Researcher: What is the starting design, and how does it sit on its target, a helix-turn-helix transcriptional regulator from Oscillospiraceae?

Target: MIGERIKLLRQKNSLTQKDIADMLEISRTAVNSWEMDVSVPSAAYLIELSKKLGTSVDFLLGLDKTASINVSGLTPDEVATLVDVANRFRAAHGCNPDSL

Starting minibinder: SRMLNQIAGFLELFIDELEKDAGNPVIREIIPILRRLVAQIKRRPGPAEGPKATLRADFETRSMSIDVQN

The two are predicted to dock like this:
Amino acid sequence: MIGERIKLLRQKNSLTQKDIADMLEISRTAVNSWEMDVSVPSAAYLIELSKKLGTSVDFLLGLDKTASINVSGLTPDEVATLVDVANRFRAAHGCNPDSL
Amino acid sequence: SRMLNQIAGFLELFIDELEKDAGNPVIREIIPILRRLVAQIKRRPGPAEGPKATLRADFETRSMSIDVQN
């Protein structure tokens, strides 16, 4: 749901609910109600949230199910771990044994 | 650092989605790998020198890919 994505993206940016509320000039209670799926942000607030959180409205709404991030601050070993994970997904999807 | 926190948070978001399908043996093996990586990233105070890369996650198919620049 939208609330879970707002909360996780907010935490990813190291922001509190109060920080978001101050940025949007609304109450912290309003931000919390969005995150708990009690209410849904208006289209205008979705646009502002996307800008503040560094994402798209489509991702917040779940219309775009993909997300990307620059990981250039990781060590070569850490990137290699992510490459290994990506390869495991590719093997599971692209080389289905039943399709042999 | 904000960069490392953003990377760790991104991975945690994806791990939470993977846990919804932890009965899948591929996903079950991947979850601990990613959790260990997140823990390693969180222990560092700042970004390291390393390859340029963009990580992509698909939250519908529960898959991940990476584009490493030379």

Modeller: All the complexes here are computer models, so both the structures and the binding outcomes are predictions rather than measurements. The 70-residue binder has two helices followed by two strands. Its first strand pairs with the target's strand, with backbone hydrogen bonds from binder A53, L55 and A57 to target V71, I69 and A67. Binder I7 and F10, in the first helix, cover that same stretch.

The second helix lies along the target helix bearing L82, V85 and F89, with salt bridges near either end: binder E29 to target R88, and binder R44 to target E78. Each candidate is compared with the parent, the best design up to that point.

Researcher: What happens with L13F+A48N?

Modeller: It performs on a par with the parent in silico and is not kept. In the first helix, binder L13 rests against target L8, and the larger phenylalanine also reaches target L9 and F59. In the loop, N48 keeps alanine's backbone hydrogen bond to target G73 and its contact with T75. A backbone bond can survive a change of side chain, but the wider hydrophobic contact brings this pair no net gain.

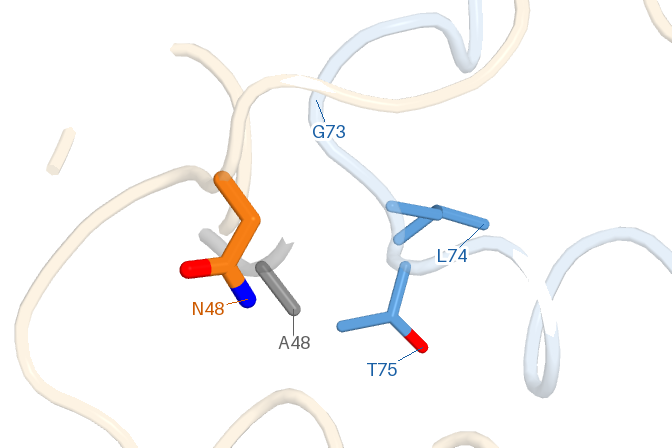
Binder mutation A48N beside target G73, L74 and T75, with the old side chain gray, the new one orange and target residues blue. In every panel, a dashed line is a polar contact in that particular model; some don't hold up in repeat predictions, and the text doesn't count them.

Researcher: And R44L, in the loop after the second helix?

Modeller: The prediction hardly moves, and the parent stays. Leucine cannot form arginine's salt bridge and only grazes target E78, while binder P47 loses contact with target G73. That salt bridge appears dispensable, perhaps because water competes for both charges.

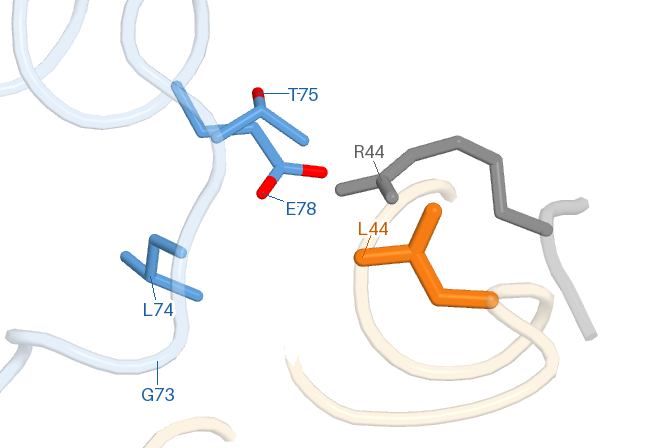
R44L shown with target G73, L74, T75 and E78.

Researcher: How does L4R compare?

Modeller: It is level with the parent in silico, so it is set aside. Binder L4, early in the first helix, just brushes target G73 and L74. Arginine hydrogen-bonds to the G73 backbone and forms a salt bridge with target E78, and binder M3, L37 and P47 gain contacts. However, binder R44 loses its own bridge to E78, and binder A48 lets go of target G73 and T75. The new interactions seem to replace old ones.

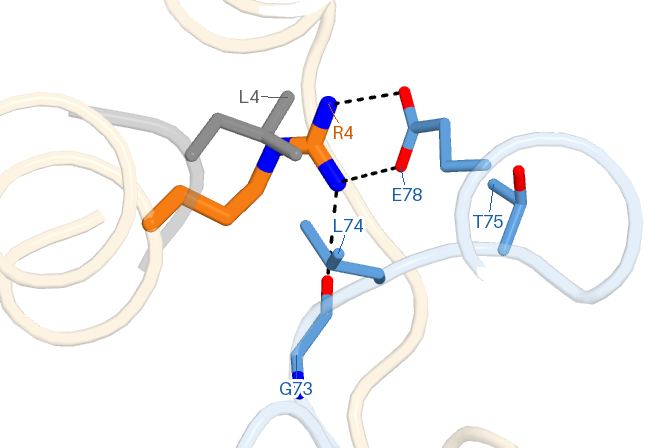
L4R with target G73, L74, T75 and E78.

Researcher: What about L11R, further along that helix?

Modeller: This candidate underperforms badly in silico and is dropped. Binder L11 has only a slight contact with target L82. With arginine there, the binder cannot be placed on the target with confidence, so there are no new contacts to interpret. Possibly leucine supports the binder's hydrophobic core, where a charge would be costly to bury.

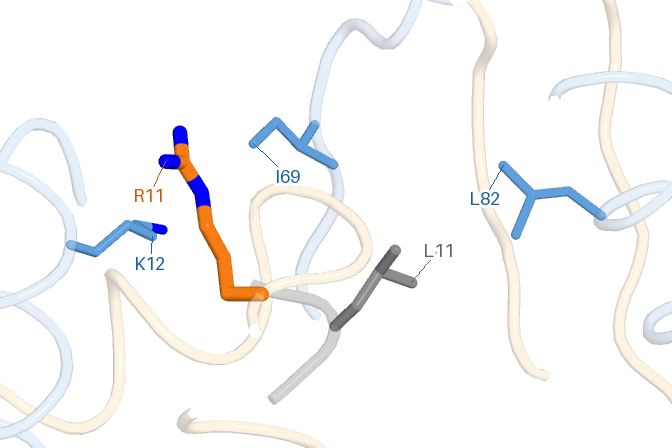
L11R, with the variant laid onto the earlier design's pose, near target K12, I69 and L82.

Researcher: What does N5L+S63T do?

Modeller: It outperforms the parent in silico, and both mutations carry forward. Binder position 5, in the first helix, skims target K12 before and after. Position 63, in the second strand, lies against target F89 as either serine or threonine, so the contacts don't explain the gain. Leucine generally suits helices better than asparagine does, and threonine suits strands, but this candidate cannot separate their effects.

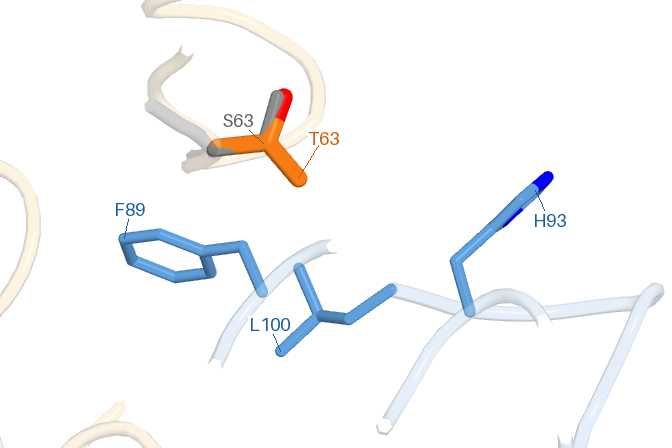
S63T with target F89, H93 and L100.

Researcher: How does L18W fare on that parent?

Modeller: In silico it underperforms by a wide margin, and leucine stays. In this parent, binder L18, in the first helix, lightly touches target F89. Tryptophan finds no stable contact with the target, and binder F59 stops packing against target K65. The bulky ring may not fit where leucine does.

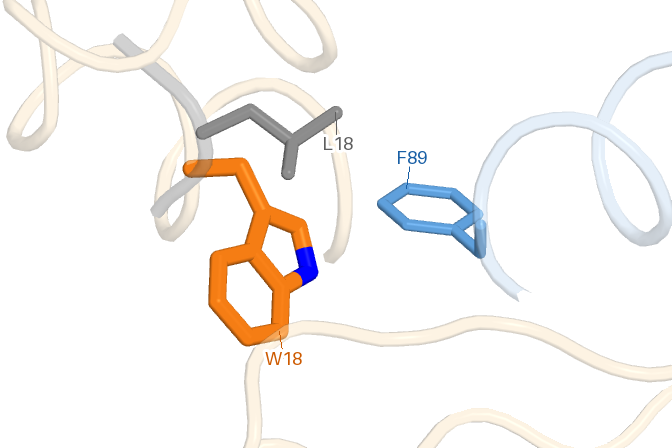
L18W next to target F89.

Researcher: What about R2K, at the start of the first helix?

Modeller: It heavily underperforms the parent in silico and is discarded. Binder R2 grazes target L15, whereas lysine settles against target S14. The contacts don't account for so large a drop, but keeping the positive charge is evidently not enough to preserve the prediction.

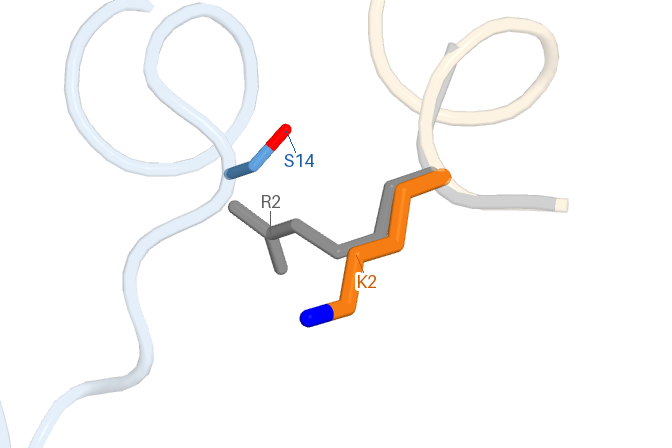
R2K near target S14, with the old binder laid onto the new pose.

Researcher: And R2P?

Modeller: Proline underperforms in silico as well, though less severely, so arginine remains. The faint contact with target L15 gives way to an equally faint one with target S14, and binder F59 loses its packing on target K65. Proline is often tolerated at the start of a helix, but its short ring may not reach L15.

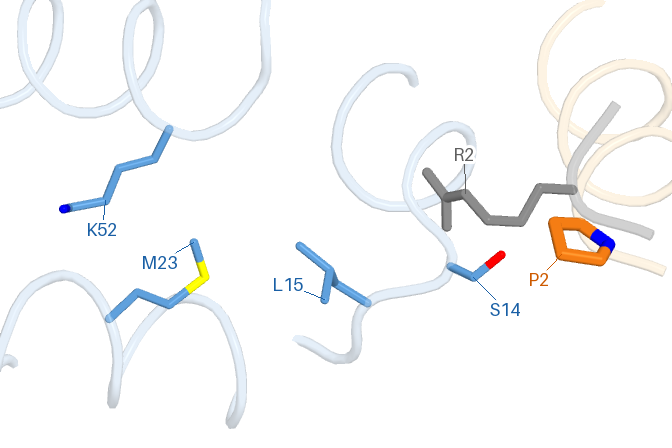
R2P with target S14, L15, M23 and K52.

Researcher: What happens with R2P+T63S?

Modeller: The pair underperforms sharply in silico and is not kept. Binder P2 has no lasting contact with the target, while S63 still sits against target F89. Since R2P alone costs less, threonine seems to help at position 63, at least alongside this proline. Its extra methyl group may steady the strand or fit F89 more snugly.

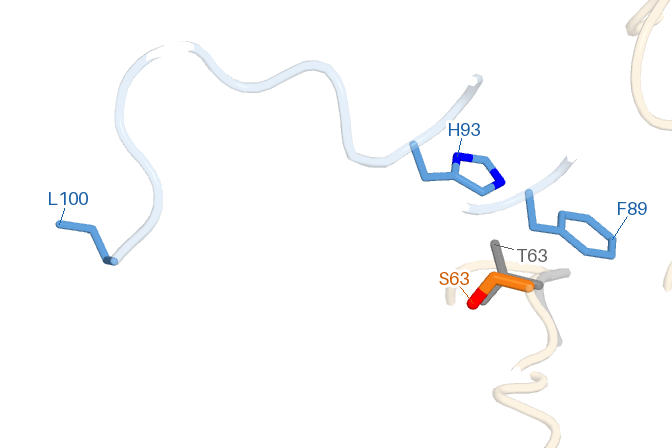
T63S with target F89, H93 and L100.

Researcher: What comes of E12G, in the middle of the first helix?

Modeller: Glycine outperforms glutamate in silico, making this the new parent. Binder position 12 is only marginally in contact with target K12 either way, and the contacts offer no explanation. Glycine usually destabilizes helices, and a negative charge near lysine would normally be welcome. Removing the side chain might ease local crowding, but that is conjecture.

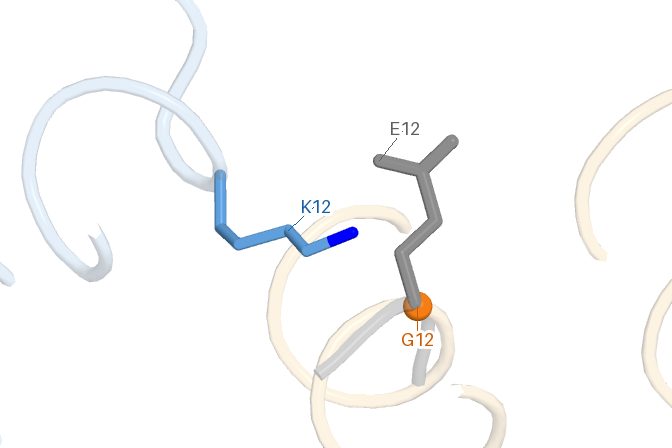
E12G beside target K12.

Researcher: How does I33K, in the second helix, compare?

Modeller: It roughly matches the parent in silico and is left behind. Binder I33 skims target T81, V85 and R88. Lysine makes no persistent target contact, while binder V26 gains one with R88. The position probably lies at the rim of the interface, where a charged side chain can turn toward water.

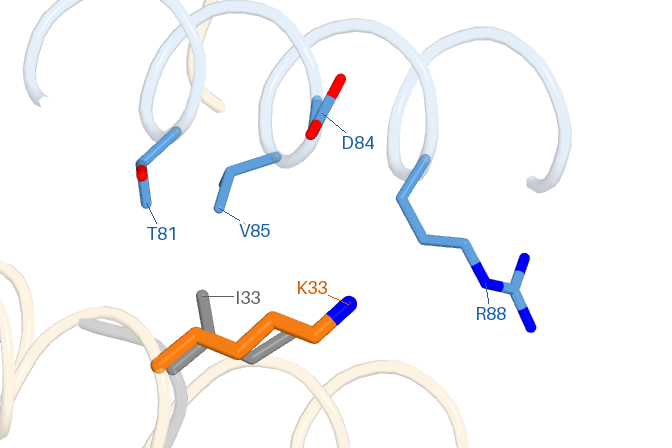
I33K with target T81, D84, V85 and R88.

Researcher: And F14V, back in the first helix?

Modeller: There is little predicted difference, and the parent is unchanged. Binder F14 packs against target F89, a contact the shorter valine does not maintain. Binder L13 also loses touch with target F59. Other binder residues, including I30 and M64, surround F89, which may make this ring expendable.

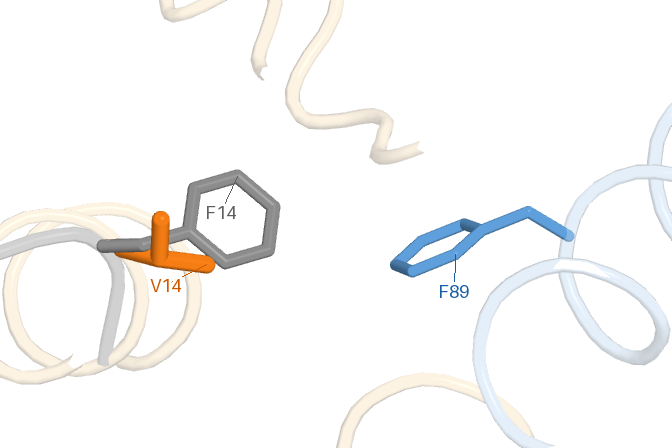
F14V next to target F89.

Researcher: What does T54V do in the first strand?

Modeller: It ties with the parent in silico, so threonine stays. Both side chains at binder position 54 only brush target S68, I69 and V71. Elsewhere, binder I27 loses contact with target F89. Valine and threonine have similar shapes and both suit strands, so the hydroxyl group appears to matter little.

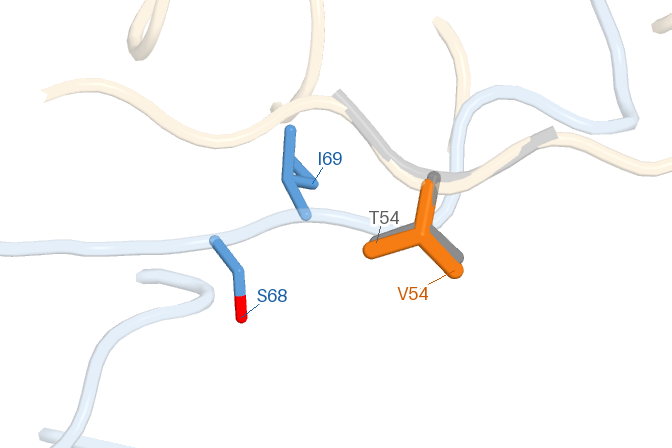
T54V with target S68 and I69.

Researcher: What about R2W?

Modeller: Tryptophan greatly underperforms in silico and is rejected. In this parent, binder R2 lightly touches target L15 and K52, and tryptophan keeps only the slight K52 contact. Like lysine and proline, it misses L15, although such faint contacts are thin evidence for a cause.

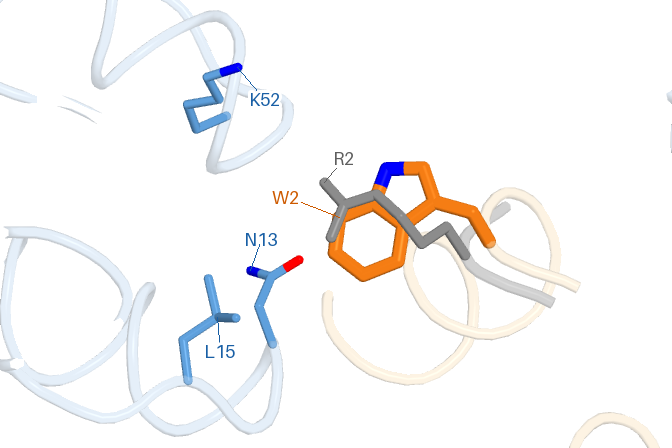
R2W with target N13, L15 and K52.

Researcher: How does I7W fare?

Modeller: It underperforms the parent by a long way in silico, so isoleucine stays. Binder I7, in the first helix, nestles against target I69, V71 and L74, and tryptophan touches the same residues. The changes lie elsewhere: binder F10 loses target S68, binder L13 loses target K12, and binder P47 loses target G73, while binder I66 gains target A86. The larger ring probably forces its surroundings to shift in a site that isoleucine already fills.

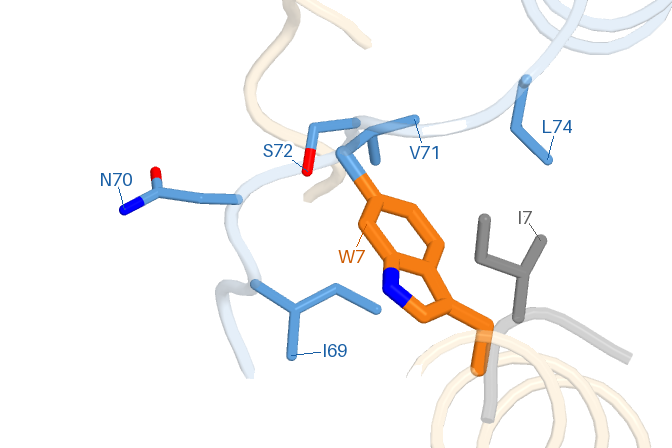
I7W with target I69, N70, V71, S72 and L74.

Researcher: And R2L?

Modeller: This candidate outperforms the parent in silico and takes its place. Binder L2 keeps arginine's light contacts with target L15 and K52 and adds one with target M23. A medium-sized nonpolar side chain plausibly suits leucine and methionine neighbors, and it removes a positive charge near K52. Neither loss of charge nor hydrophobicity is sufficient, given proline and tryptophan. Shape may matter too, since leucine is the only replacement tried that still reaches L15.

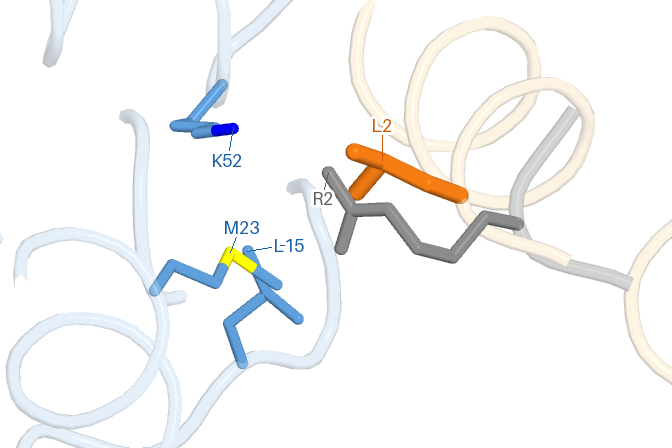
R2L with target L15, M23 and K52.

Researcher: Which design is best overall?

Modeller: The one carrying R2L+N5L+E12G+S63T, which far outperforms the starting design in silico and has a confidently predicted interface.

Final design: SLMLLQIAGFLGLFIDELEKDAGNPVIREIIPILRRLVAQIKRRPGPAEGPKATLRADFETRTMSIDVQN

It retains the strand pairing and hydrophobic core of the original interface. In addition, binder Q6 now hydrogen-bonds to the backbone of target K51 and K52, and binder D16 forms a salt bridge with target K12, although neither binder residue is mutated.

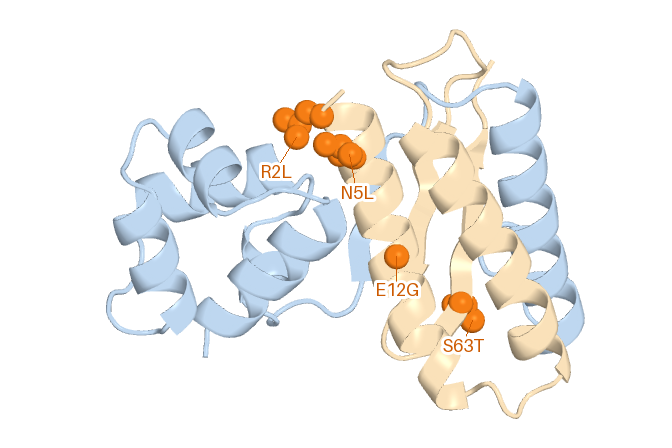
The final complex, with the target pale blue, the binder pale orange and the side chains that differ from the start as orange spheres.

Researcher: So what does this target want from a binder?

Modeller: The predictions favor a strand, here binder residues 53 to 57, paired with the target's backbone from A67 to V71, and hydrophobic side chains around it. Binder I7 and F10 cover the target strand, while binder I30, L34, L37, L55 and I66 meet the surface formed by target L82, V85 and F89. Of these, only position 7 is varied, and it prefers isoleucine to tryptophan.

At the margins, they favor leucine at binder position 2, glycine at 12, and threonine at 63, with leucine at 5 supported only as its partner. Binder positions 14, 33, 44 and 54 tolerate the replacements tried, and extra contacts alone do not assure better predicted binding. The changes to avoid are tryptophan at 7 or 18, arginine at 11, and lysine, proline or tryptophan at 2.